# Designing a nanobody against a SAM-dependent methyltransferase

The target, a SAM-dependent methyltransferase: MIITTGDRPLTEVAARAERLAEHLGVPYAPRGNQSMSKLLSRYGDEEALVVLLQGVRLLRPDRPQLQFHPSMGFVRAKRVLKGESDPMLEAAGMVPGDSVLDCTAGLGADALLFAVHGGERSNVTALESSLPLYALLTEGMAHYASGLGEVDAALRRINVVHRNHLDYLRSLPDNSVDIVYFDPMFREPLEDSAGISPLRAYANSDSLTQESVSEAVRAGRKAVVLKEKRGSGEFSRLGFAEQLRPGTKTSYGVITIDQRS

The starting nanobody binder, numbered sequentially: EVQLVESGGGQVETGGSLRLSCQASGSLSSFIFVAWFRQRPGKEREFVATIIIINDATTYGSSVKGRFTISRDNAKSTVYLQMNSLKPEDTAVYYCYAVRSRGKSWGQGTQVTVSS

Predicted complex (target, then binder):
Amino acid sequence: MIITTGDRPLTEVAARAERLAEHLGVPYAPRGNQSMSKLLSRYGDEEALVVLLQGVRLLRPDRPQLQFHPSMGFVRAKRVLKGESDPMLEAAGMVPGDSVLDCTAGLGADALLFAVHGGERSNVTALESSLPLYALLTEGMAHYASGLGEVDAALRRINVVHRNHLDYLRSLPDNSVDIVYFDPMFREPLEDSAGISPLRAYANSDSLTQESVSEAVRAGRKAVVLKEKRGSGEFSRLGFAEQLRPGTKTSYGVITIDQRS
Amino acid sequence: EVQLVESGGGQVETGGSLRLSCQASGSLSSFIFVAWFRQRPGKEREFVATIIIINDATTYGSSVKGRFTISRDNAKSTVYLQMNSLKPEDTAVYYCYAVRSRGKSWGQGTQVTVSS
């Protein structure tokens, strides 16, 4: 991956791009008058993070671009802030102050919900093993402005970590995090898949293993939660109890470790 | 409260075999999965193997795959770890680890020592 800018960037934007490239340990490639394909070829690379005045974009030639946007996460966050229930939060049994490890952050929609519900005292960590997605998430969590201060504050509270989830889980002490969350389903096409295709272009395709689940239960205090397609064989393969909901294409499976109260 | 009692540990030469047992105080059908972890000298506890109780699906750590086999006997409320082609680096305390719909339990551990 390289870091670049749009054409004729403001000095501040160019400086921000250089600083981001240094932080990520990747090349800063000045844009000049070059096409994106030509610039990538010169650096021997396949993807770029483009720093713009209004955020960042991931792109490959001939592929849809991806930008950070909380989308359905924002809609769900607004409902939770009004006191409405959410299926993911119910499945997790999450209360304010619970710590959360989101092992497969993706675009960070679920991590945002955990941060909104958890409040200021909650520690939410979002893991992303894909360097391009990690860069996108880090910039989005730090700088995205939704127009709703509570959502923006929740984004700023999320700790984004560039790690493989199995390696990270192995490093955790026993009983060190309340909720461990997995959402690997963006690897598989849904029947109505219009909204997730760009994410799959940048995501790692690693399968969730029972080793990762066993480590998650070891490190967890309260619950391990899996999001998958409704009726997926992954729930039984990995030892989750599926919580079926009428009229949904997705479900949550839970391994309950301990119940508070 | 479930109690887990490991047995079958001991000393064995390189290339040898041991069979560990983990006997539960209640029916295995109450478990989601049973796993073996081990703690090598000066190291953190590490994953060895898992069996999912409802369907007998098994998973192994990369260092033991092809050498170790996890299995169970429901009538005896026991989970086994068959350890073949043992190496000095397999020397550890082996822990049985069981997960139910409410809670997780560790056994006391059993020592395995593999001499060169």
């Amino acid at each position: 991956m390289i870091i670049t800018t749009g054409d004729r960037p403001l000095t501040e934007v160019a400086a921000r791009a250089e600083r981001l490239a240094e932080h990520l340990g990747v090349p800063y490639a000045p844009r000049g008058n070059q096409s994106m394909s030509k610039l990538l070829s010169r650096y021997g690379d396949e993807e770029a993070l483009v720093v713009l005045l209004q955020g960042v974009r991931l792109l490959r030639p001939d592929r849809p671009q991806l930008q950070f946007h909380p989308s359905m996460g924002f809609v769900r966050a607004k409902r939770v802030l009004k006191g409405e229930s959410d299926p993911m939060l119910e499945a997790a049994g999450m209360v304010p102050g619970d710590s959360v490890l989101d092992c497969t952050a993706g675009l960070g929609a679920d991590a945002l919900l955990f941060a909104v519900h958890g409040g200021e005292r909650s520690n939410v960590t979002a893991l992303e093993s894909s360097l391009p997605l990690y860069a996108l998430l880090t910039e989005g969590m730090a700088h995205y402005a939704s127009g709703l201060g509570e959502v923006d504050a929740a984004l700023r509270r999320i700790n984004v970590v560039h790690r493989n989830h199995l390696d990270y889980l192995r490093s955790l002490p026993d009983n060190s995090v309340d909720i461990v969350y997995f959402d690997p389903m963006f690897r598989e096409p849904l029947e109505d898949s219009a909204g997730i295709s760009p994410l799959r272009a940048y995501a790692n395709s690693d399968s969730l293993t029972q080793e990762s689940v066993s480590e998650a239960v070891r490190a967890g205090r309260k619950a391990v939660v899996l999001k998958e397609k409704r009726g997926s064989g992954e729930f039984s393969r990995l030892g989750f109890a599926e919580q079926l909901r009428p009229g949904t294409k997705t479900s949550y499976g839970v391994i309950t470790i301990d119940q508070r109260s | 409260e479930v109690q887990l009692v490991e047995s079958g540990g001991g000393q064995v030469e390189t290339g040898g075999s041991l069979r560990l047992s983990c006997q539960a105080s209640g029916s295995l059908s109450s478990f989601i999965f049973v796993a073996w972890f081990r703690q090598r000298p000066g190291k953190e506890r590490e994953f060895v193997a898992t069996i999912i109780i409802i369907n007998d699906a098994t998973t192994y750590g990369s260092s033991v795959k092809g050498r170790f086999t996890i299995s169970r006997d429901n009538a005896k409320s026991t989970v086994y770890l068959q350890m073949n082609s043992l190496k000095p680096e397999d020397t550890a305390v082996y822990y049985c680890y069981a997960v139910r719909s409410r809670g997780k339990s560790w056994g006391q551990g059993t020592q395995v020592t593999v001499s060169s």

All structures and binding outcomes here are computed, and none is measured.

## Step 1

Problem: The binder takes leucine in place of Phe33, serine in place of Asn55 and glycine in place of Arg102. The old residues meet target Ser214 and Val217, Ser236, and Gln259, respectively. Does the complex strengthen or weaken?

Solution: It is predicted to strengthen greatly, and this variant becomes the incumbent, the design to build on. Gly102 pairs backbones with target Thr256, Ser55 hydrogen-bonds to the Ser236 and Arg237 backbone, and Leu33 makes little contact. The added bonds may explain the gain.

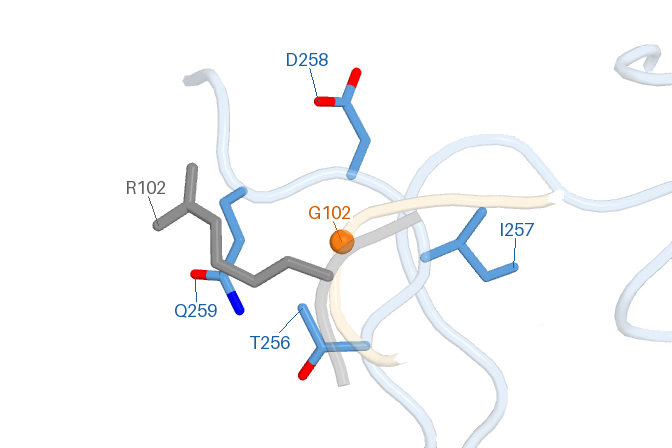
Glycine in place of Arg102 near target Thr256 and Gln259, with old side chains gray, new ones orange and target residues blue. These views use one predicted model apiece and draw its polar contacts as dashes; the text counts only contacts that most of the models share.

## Step 2

Problem: Binder Thr50 hydrogen-bonds to target Ser214, Gly102 to Thr256, and Lys104 to Asn175 and nearby backbone. Would a variant with asparagines in place of Thr50 and Gly102 and leucine in place of Lys104 outcompete the incumbent?

Solution: No, it is expected to lose badly. The binder docks differently, with Leu104 against target Gln210, Ser214 and Leu238. Losing lysine's hydrogen bonds may unseat it.

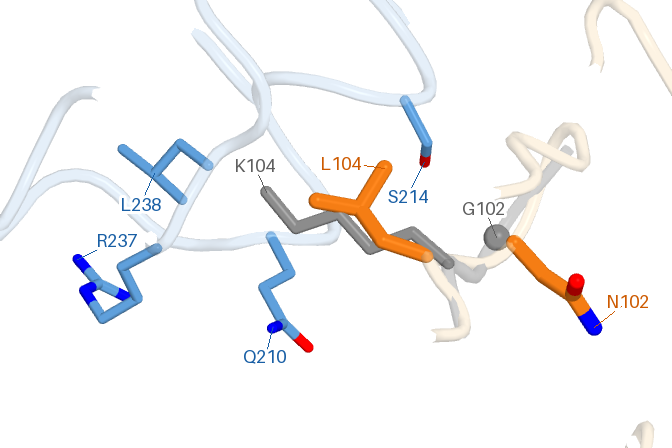
Leucine in place of Lys104 and asparagine in place of Gly102 near target Gln210 and Ser214, with the old binder overlaid on the new pose.

## Step 3

Problem: Binder Thr59 rests against target Gln210 and Glu211, Val99 meets Val217, and Arg100 grazes Thr256. With methionine, isoleucine and glutamine in their respective places, would the binder hold more firmly?

Solution: No, its predicted hold is far weaker. No reliable binding arrangement emerges, so crowding by the larger residues at 59 and 99 is only a guess.

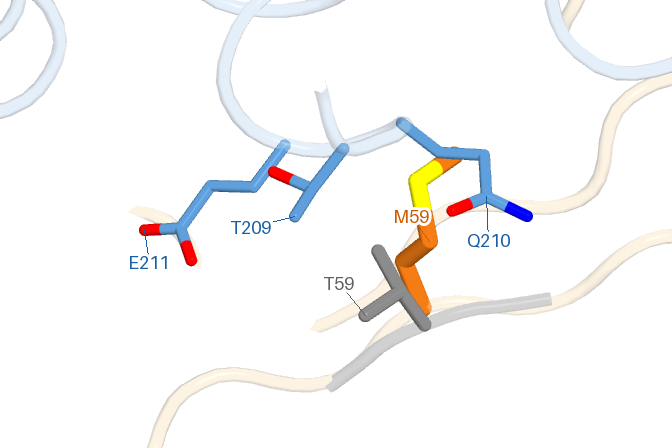
Methionine in place of Thr59 near target Gln210 and Glu211, overlaid on the incumbent's pose.

## Step 4

Problem: Binder Ala35 lies near target Ser214, Ile54 contacts Ser236, and Ser101 brushes Thr256 and Gln259. Do glutamate, leucine and proline in their respective places strengthen or weaken the complex?

Solution: They weaken the modelled complex severely, leaving its geometry uncertain. A buried charge or a proline-stiffened loop could be responsible.

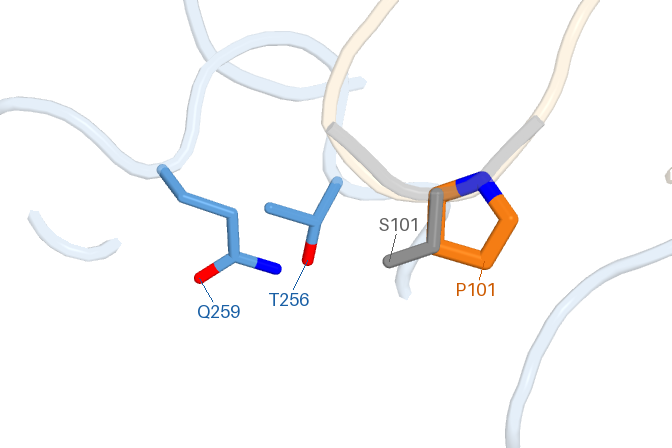
Proline in place of Ser101 near target Thr256 and Gln259, overlaid on the incumbent's pose.

## Step 5

Problem: Binder Leu33 grazes target Val213 and Ser214, Ser55 bonds to Ser236 and Arg237, and Ala57 contacts Gln210. Would a variant with phenylalanine, threonine and aspartate in their respective places outcompete the incumbent?

Solution: Plausibly not; they are predicted to be evenly matched, and the incumbent stays. Phe33 settles against target Ser214 and Val217, but Thr55 loses the hydrogen bonds and Asp57 makes only faint contact. Gains and losses may cancel.

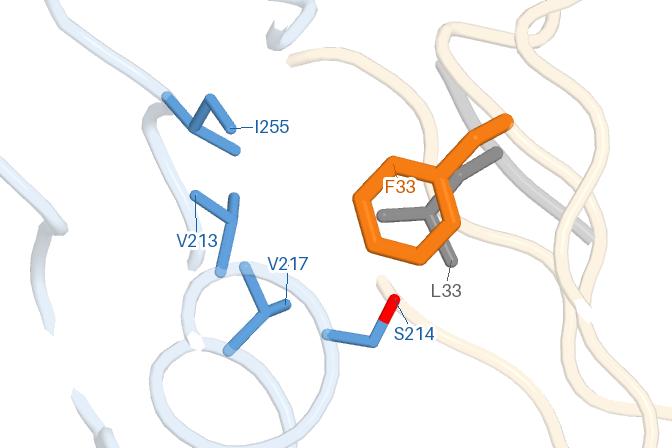
Phenylalanine in place of Leu33 near target Ser214 and Val217.

## Step 6

Problem: The binder takes serine in place of Ile54, asparagine in place of Ser55 and arginine in place of Gly102. Together, the old residues contact target Ser236, Arg237 and Thr256. Would it hold more firmly?

Solution: No, far less firmly in the prediction, which finds no dependable placement. Undoing two substitutions from step 1 may forfeit their hydrogen bonds, though losing Ile54 could also matter.

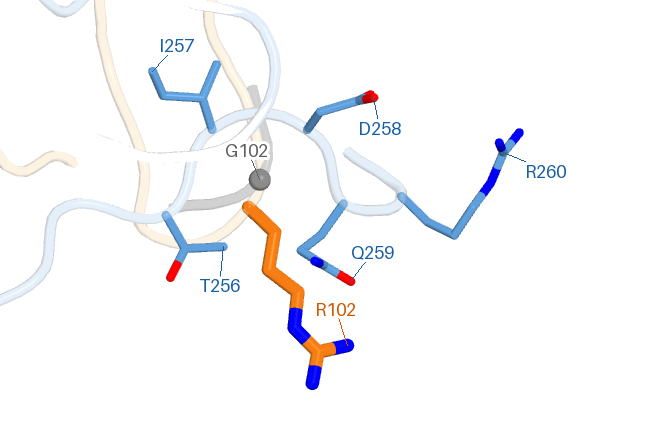
Arginine in place of Gly102 near target Thr256 through Arg260.

## Step 7

Problem: Binder Ile52 nestles among target Gln210, Arg237 and Leu238, Tyr97 bonds to Arg218, and Gly102 to Thr256. Do glycine, aspartate and arginine in their respective places strengthen or weaken the complex?

Solution: They are predicted to weaken it greatly. The binder shifts: Arg102 leans on target Thr256, while Gly52 and Asp97 scarcely reach the surface. Removing two bulky side chains probably costs important packing.

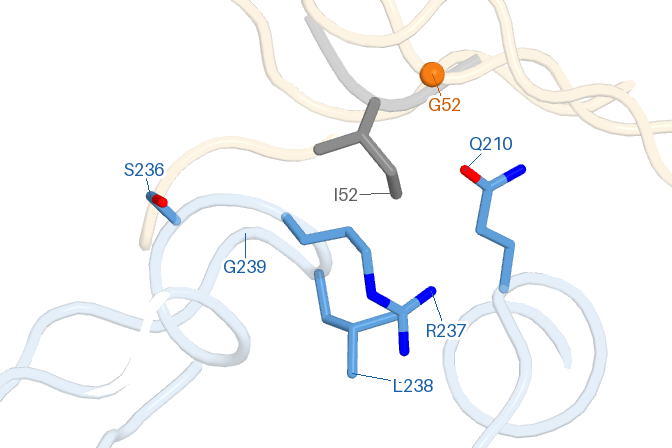
Glycine in place of Ile52 near target Gln210, Arg237 and Leu238.

## Step 8

Problem: A variant has serine in place of Leu33, asparagine in place of Ser55 and proline in place of Ala57. The old residues touch target Val213 and Ser214, Ser236 and Arg237, and Gln210, respectively. Would it outcompete the incumbent?

Solution: No, it is expected to fall far behind. Ser33 has no lasting contact, Asn55 only skims target Ser236, and Pro57 brushes Gln210 and Arg237. Both the CDR1 and CDR2 loops appear to loosen.

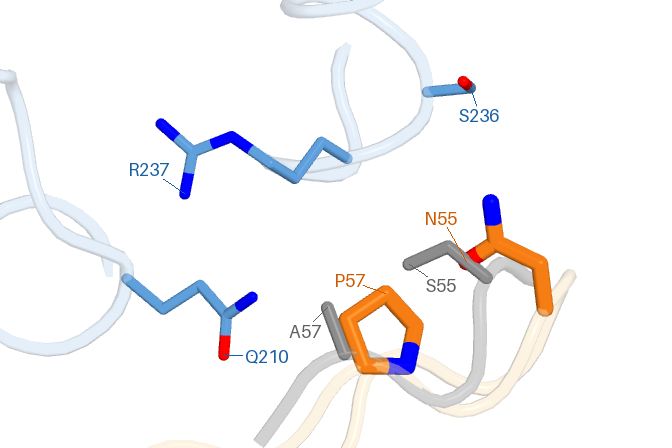
Asparagine in place of Ser55 and proline in place of Ala57 near target Gln210, Ser236 and Arg237.

## Step 9

Problem: Binder Ala35 borders target Ser214, Thr59 contacts Gln210 and Glu211, and Gly102 bonds to Thr256. With leucines in place of Ala35 and Thr59 and valine in place of Gly102, would the binder hold more firmly?

Solution: No, the computed hold is much weaker, with no trustworthy docking. All three substitutions add bulk, perhaps more than the interface accommodates.

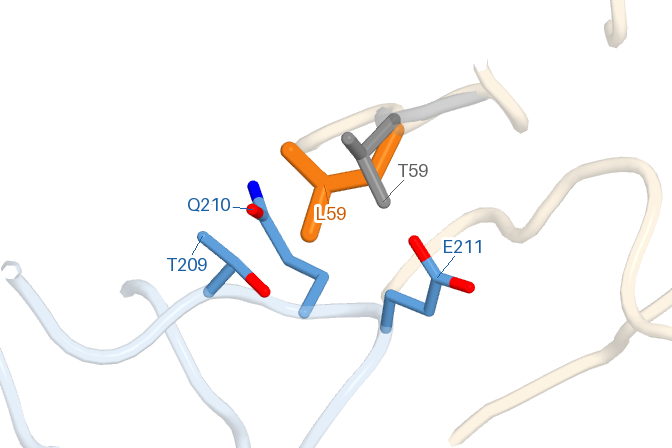
Leucine in place of Thr59 near target Gln210 and Glu211, overlaid on the incumbent's pose.

## Step 10

Problem: Binder Ser55 bonds to target Ser236 and Arg237, Thr58 grazes Gln210, and Tyr97 lies against Arg218. Do tyrosine, serine and glycine in their respective places strengthen or weaken the complex?

Solution: They weaken it in the prediction. Tyr55 rests on target Ser236 and Arg237 without hydrogen bonds, Ser58 still grazes Gln210, and Gly97 loses Arg218. The new packing apparently cannot repay these losses.

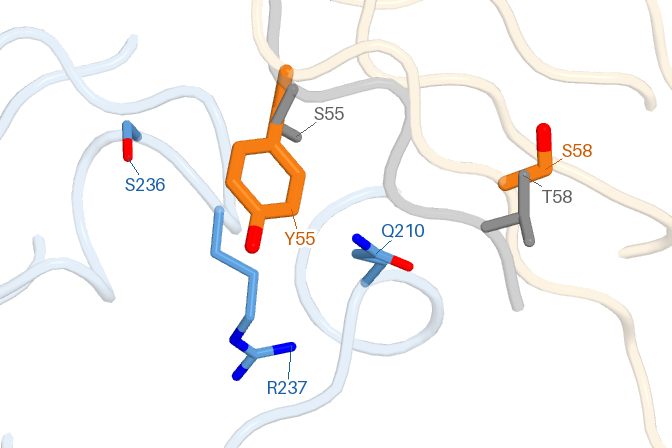
Tyrosine in place of Ser55 and serine in place of Thr58 near target Gln210, Ser236 and Arg237.

## Step 11

Problem: Binder Thr50 meets target Gln210 and Ser214, Ile52 contacts Gln210, Arg237 and Leu238, and Ser101 brushes Thr256 and Gln259. Would a variant with arginine, leucine and aspartate in their respective places outcompete the incumbent?

Solution: No, it is predicted to lose heavily, and its position is unresolved. Long, charged arginine may not fit where threonine sits against the target helix.

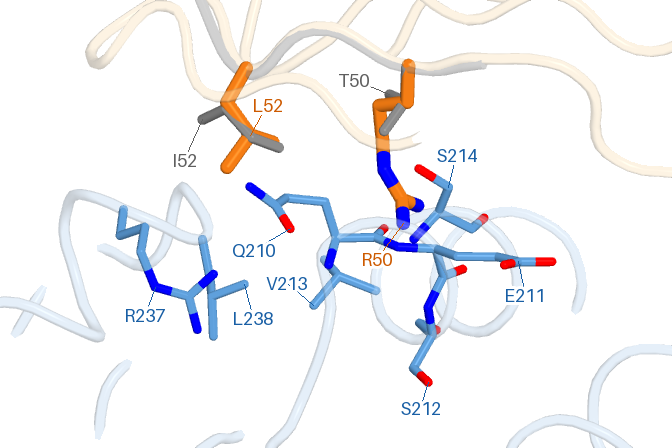
Arginine in place of Thr50 and leucine in place of Ile52 near target Gln210, Ser214 and Leu238, overlaid on the incumbent's pose.

## Step 12

Problem: Binder Leu33 skims target Val213 and Ser214, Ser55 bonds to Ser236 and Arg237, and Ala57 contacts Gln210. With phenylalanine, asparagine and isoleucine in their respective places, would the binder hold more firmly?

Solution: Yes, a firmer hold is predicted, and this variant becomes the incumbent. Phe33 covers target Ser214 and Val217, Asn55 bonds to the Ser236 backbone, and Ile57 lightly touches Ser236 and Arg237. Step 5 also has Phe33 yet only ties, so the difference lies at 55 or 57, perhaps in the retained hydrogen bond.

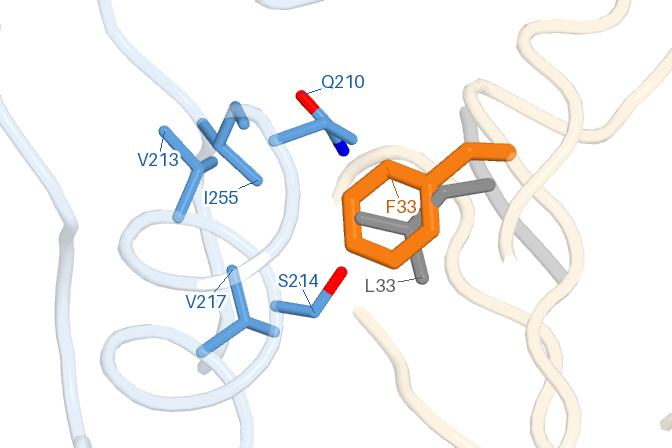
Phenylalanine in place of Leu33 near target Gln210, Ser214 and Val217.

## Step 13

Problem: Binder Tyr97 bonds to target Arg218, Val99 contacts Val217, and Arg100 grazes Thr256. Do serine, proline and asparagine in their respective places strengthen or weaken the complex?

Solution: They weaken the computed complex sharply. Pro99 meets target Val217 and Ile255, but Ser97 loses contact, and binder Gly102 and Gly103 lose their backbone pairing. Proline may bend the CDR3 loop out of register.

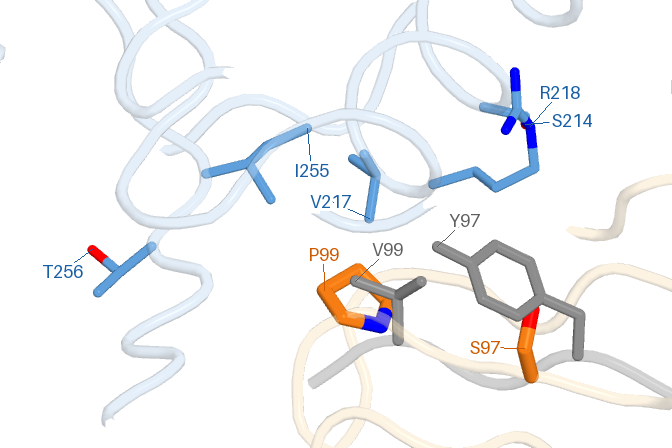
Proline in place of Val99 and serine in place of Tyr97 near target Val217, Arg218 and Ile255.

## Step 14

Problem: Binder Ile57 skims target Ser236 and Arg237, Arg100 grazes Thr256, and Lys104 bonds to Asn175 and the backbone of Val217, Arg218 and Gly220. Would a variant with valine, phenylalanine and leucine in their respective places outcompete the incumbent?

Solution: No, it is expected to lose by far, with no convincing bound arrangement. Lysine's charged tip suits the exposed carbonyls at a helix end, and leucine probably forfeits that anchor.

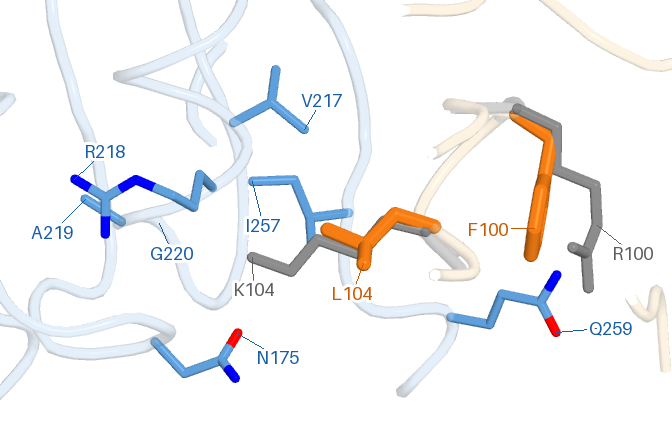
Leucine in place of Lys104 and phenylalanine in place of Arg100, with target Asn175, Val217 and Gln259, overlaid on the incumbent's pose.

## Step 15

Problem: Binder Gly102 bonds to target Thr256 and Gln259, Gly103 to Ile257, and Lys104 to Asn175 and the helix end. With leucine, lysine and arginine in their respective places, would the binder hold more firmly?

Solution: No, far less firmly, as modelled. Leu102 still pairs with target Thr256, but Lys103 loses the Ile257 bond, and Arg104 keeps lysine's bonds except that to Arg218. The loop may need glycine's flexibility to lie along the strand.

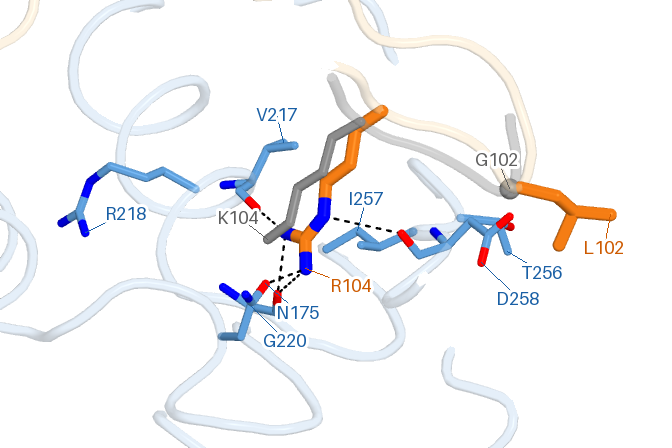
Arginine in place of Lys104 and leucine in place of Gly102 near target Asn175, Thr256 and Ile257.

## Step 16

Problem: Binder Phe33 covers target Ser214 and Val217, Asn55 bonds to Ser236, and Gly103 to Ile257. Do alanine in place of Phe33 and arginines in place of Asn55 and Gly103 strengthen or weaken the complex?

Solution: They are predicted to weaken it drastically. With no credible docking to inspect, lost aromatic packing and disturbed strand pairing remain conjectures.

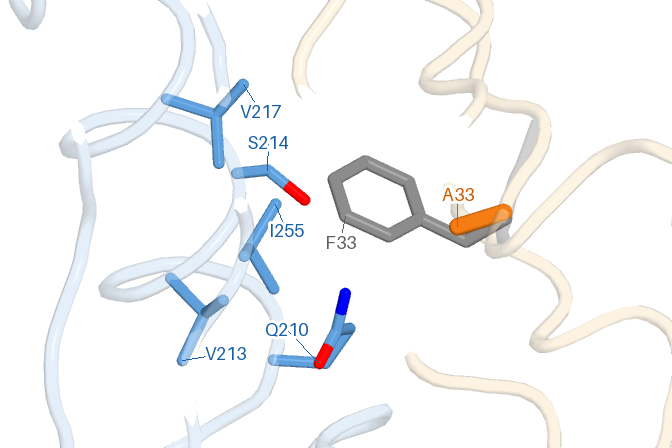
Alanine in place of Phe33 near target Ser214 and Val217, overlaid on the incumbent's pose.

## What this target wants

The best design comes from step 12: EVQLVESGGGQVETGGSLRLSCQASGSLSSFIFVAWFRQRPGKEREFVATIIIINDITTYGSSVKGRFTISRDNAKSTVYLQMNSLKPEDTAVYYCYAVRSGGKSWGQGTQVTVSS

It differs from the start only by isoleucine in place of Ala57 and glycine in place of Arg102. It is predicted to bind far better, through a confidently modelled interface.

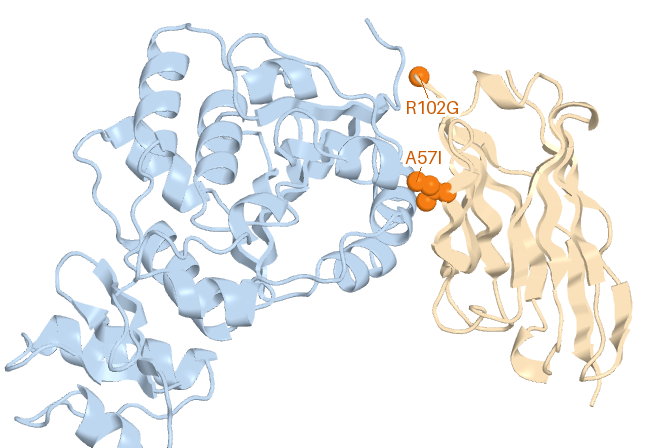
The final complex, with the target pale blue, the binder pale orange and side chains that differ from the start as orange spheres.

The predictions favor aromatic binder residues (Phe33, Phe37, Phe47, Tyr97 and Trp106) and compact Val99 against the target helix spanning Gln210 to Ala219. Binder Thr50, Ile52 and Thr59 fit around target Gln210, and a small hydrogen-bonding residue at 55, asparagine or serine, suits the target's Ser236 backbone.

They also favor binder glycines at 102 and 103, pairing with target Thr256 and Ile257, and binder Lys104 capping the helix end. Binder Arg45, never varied, forms a salt bridge with target Asp174.

The predictions disfavor variants that add bulk at binder positions 35, 50, 59, 102 or 103, shrink Ile52 or Tyr97, replace Lys104 or put proline in CDR3. Because the substitutions come in groups, each single-position preference remains an inference.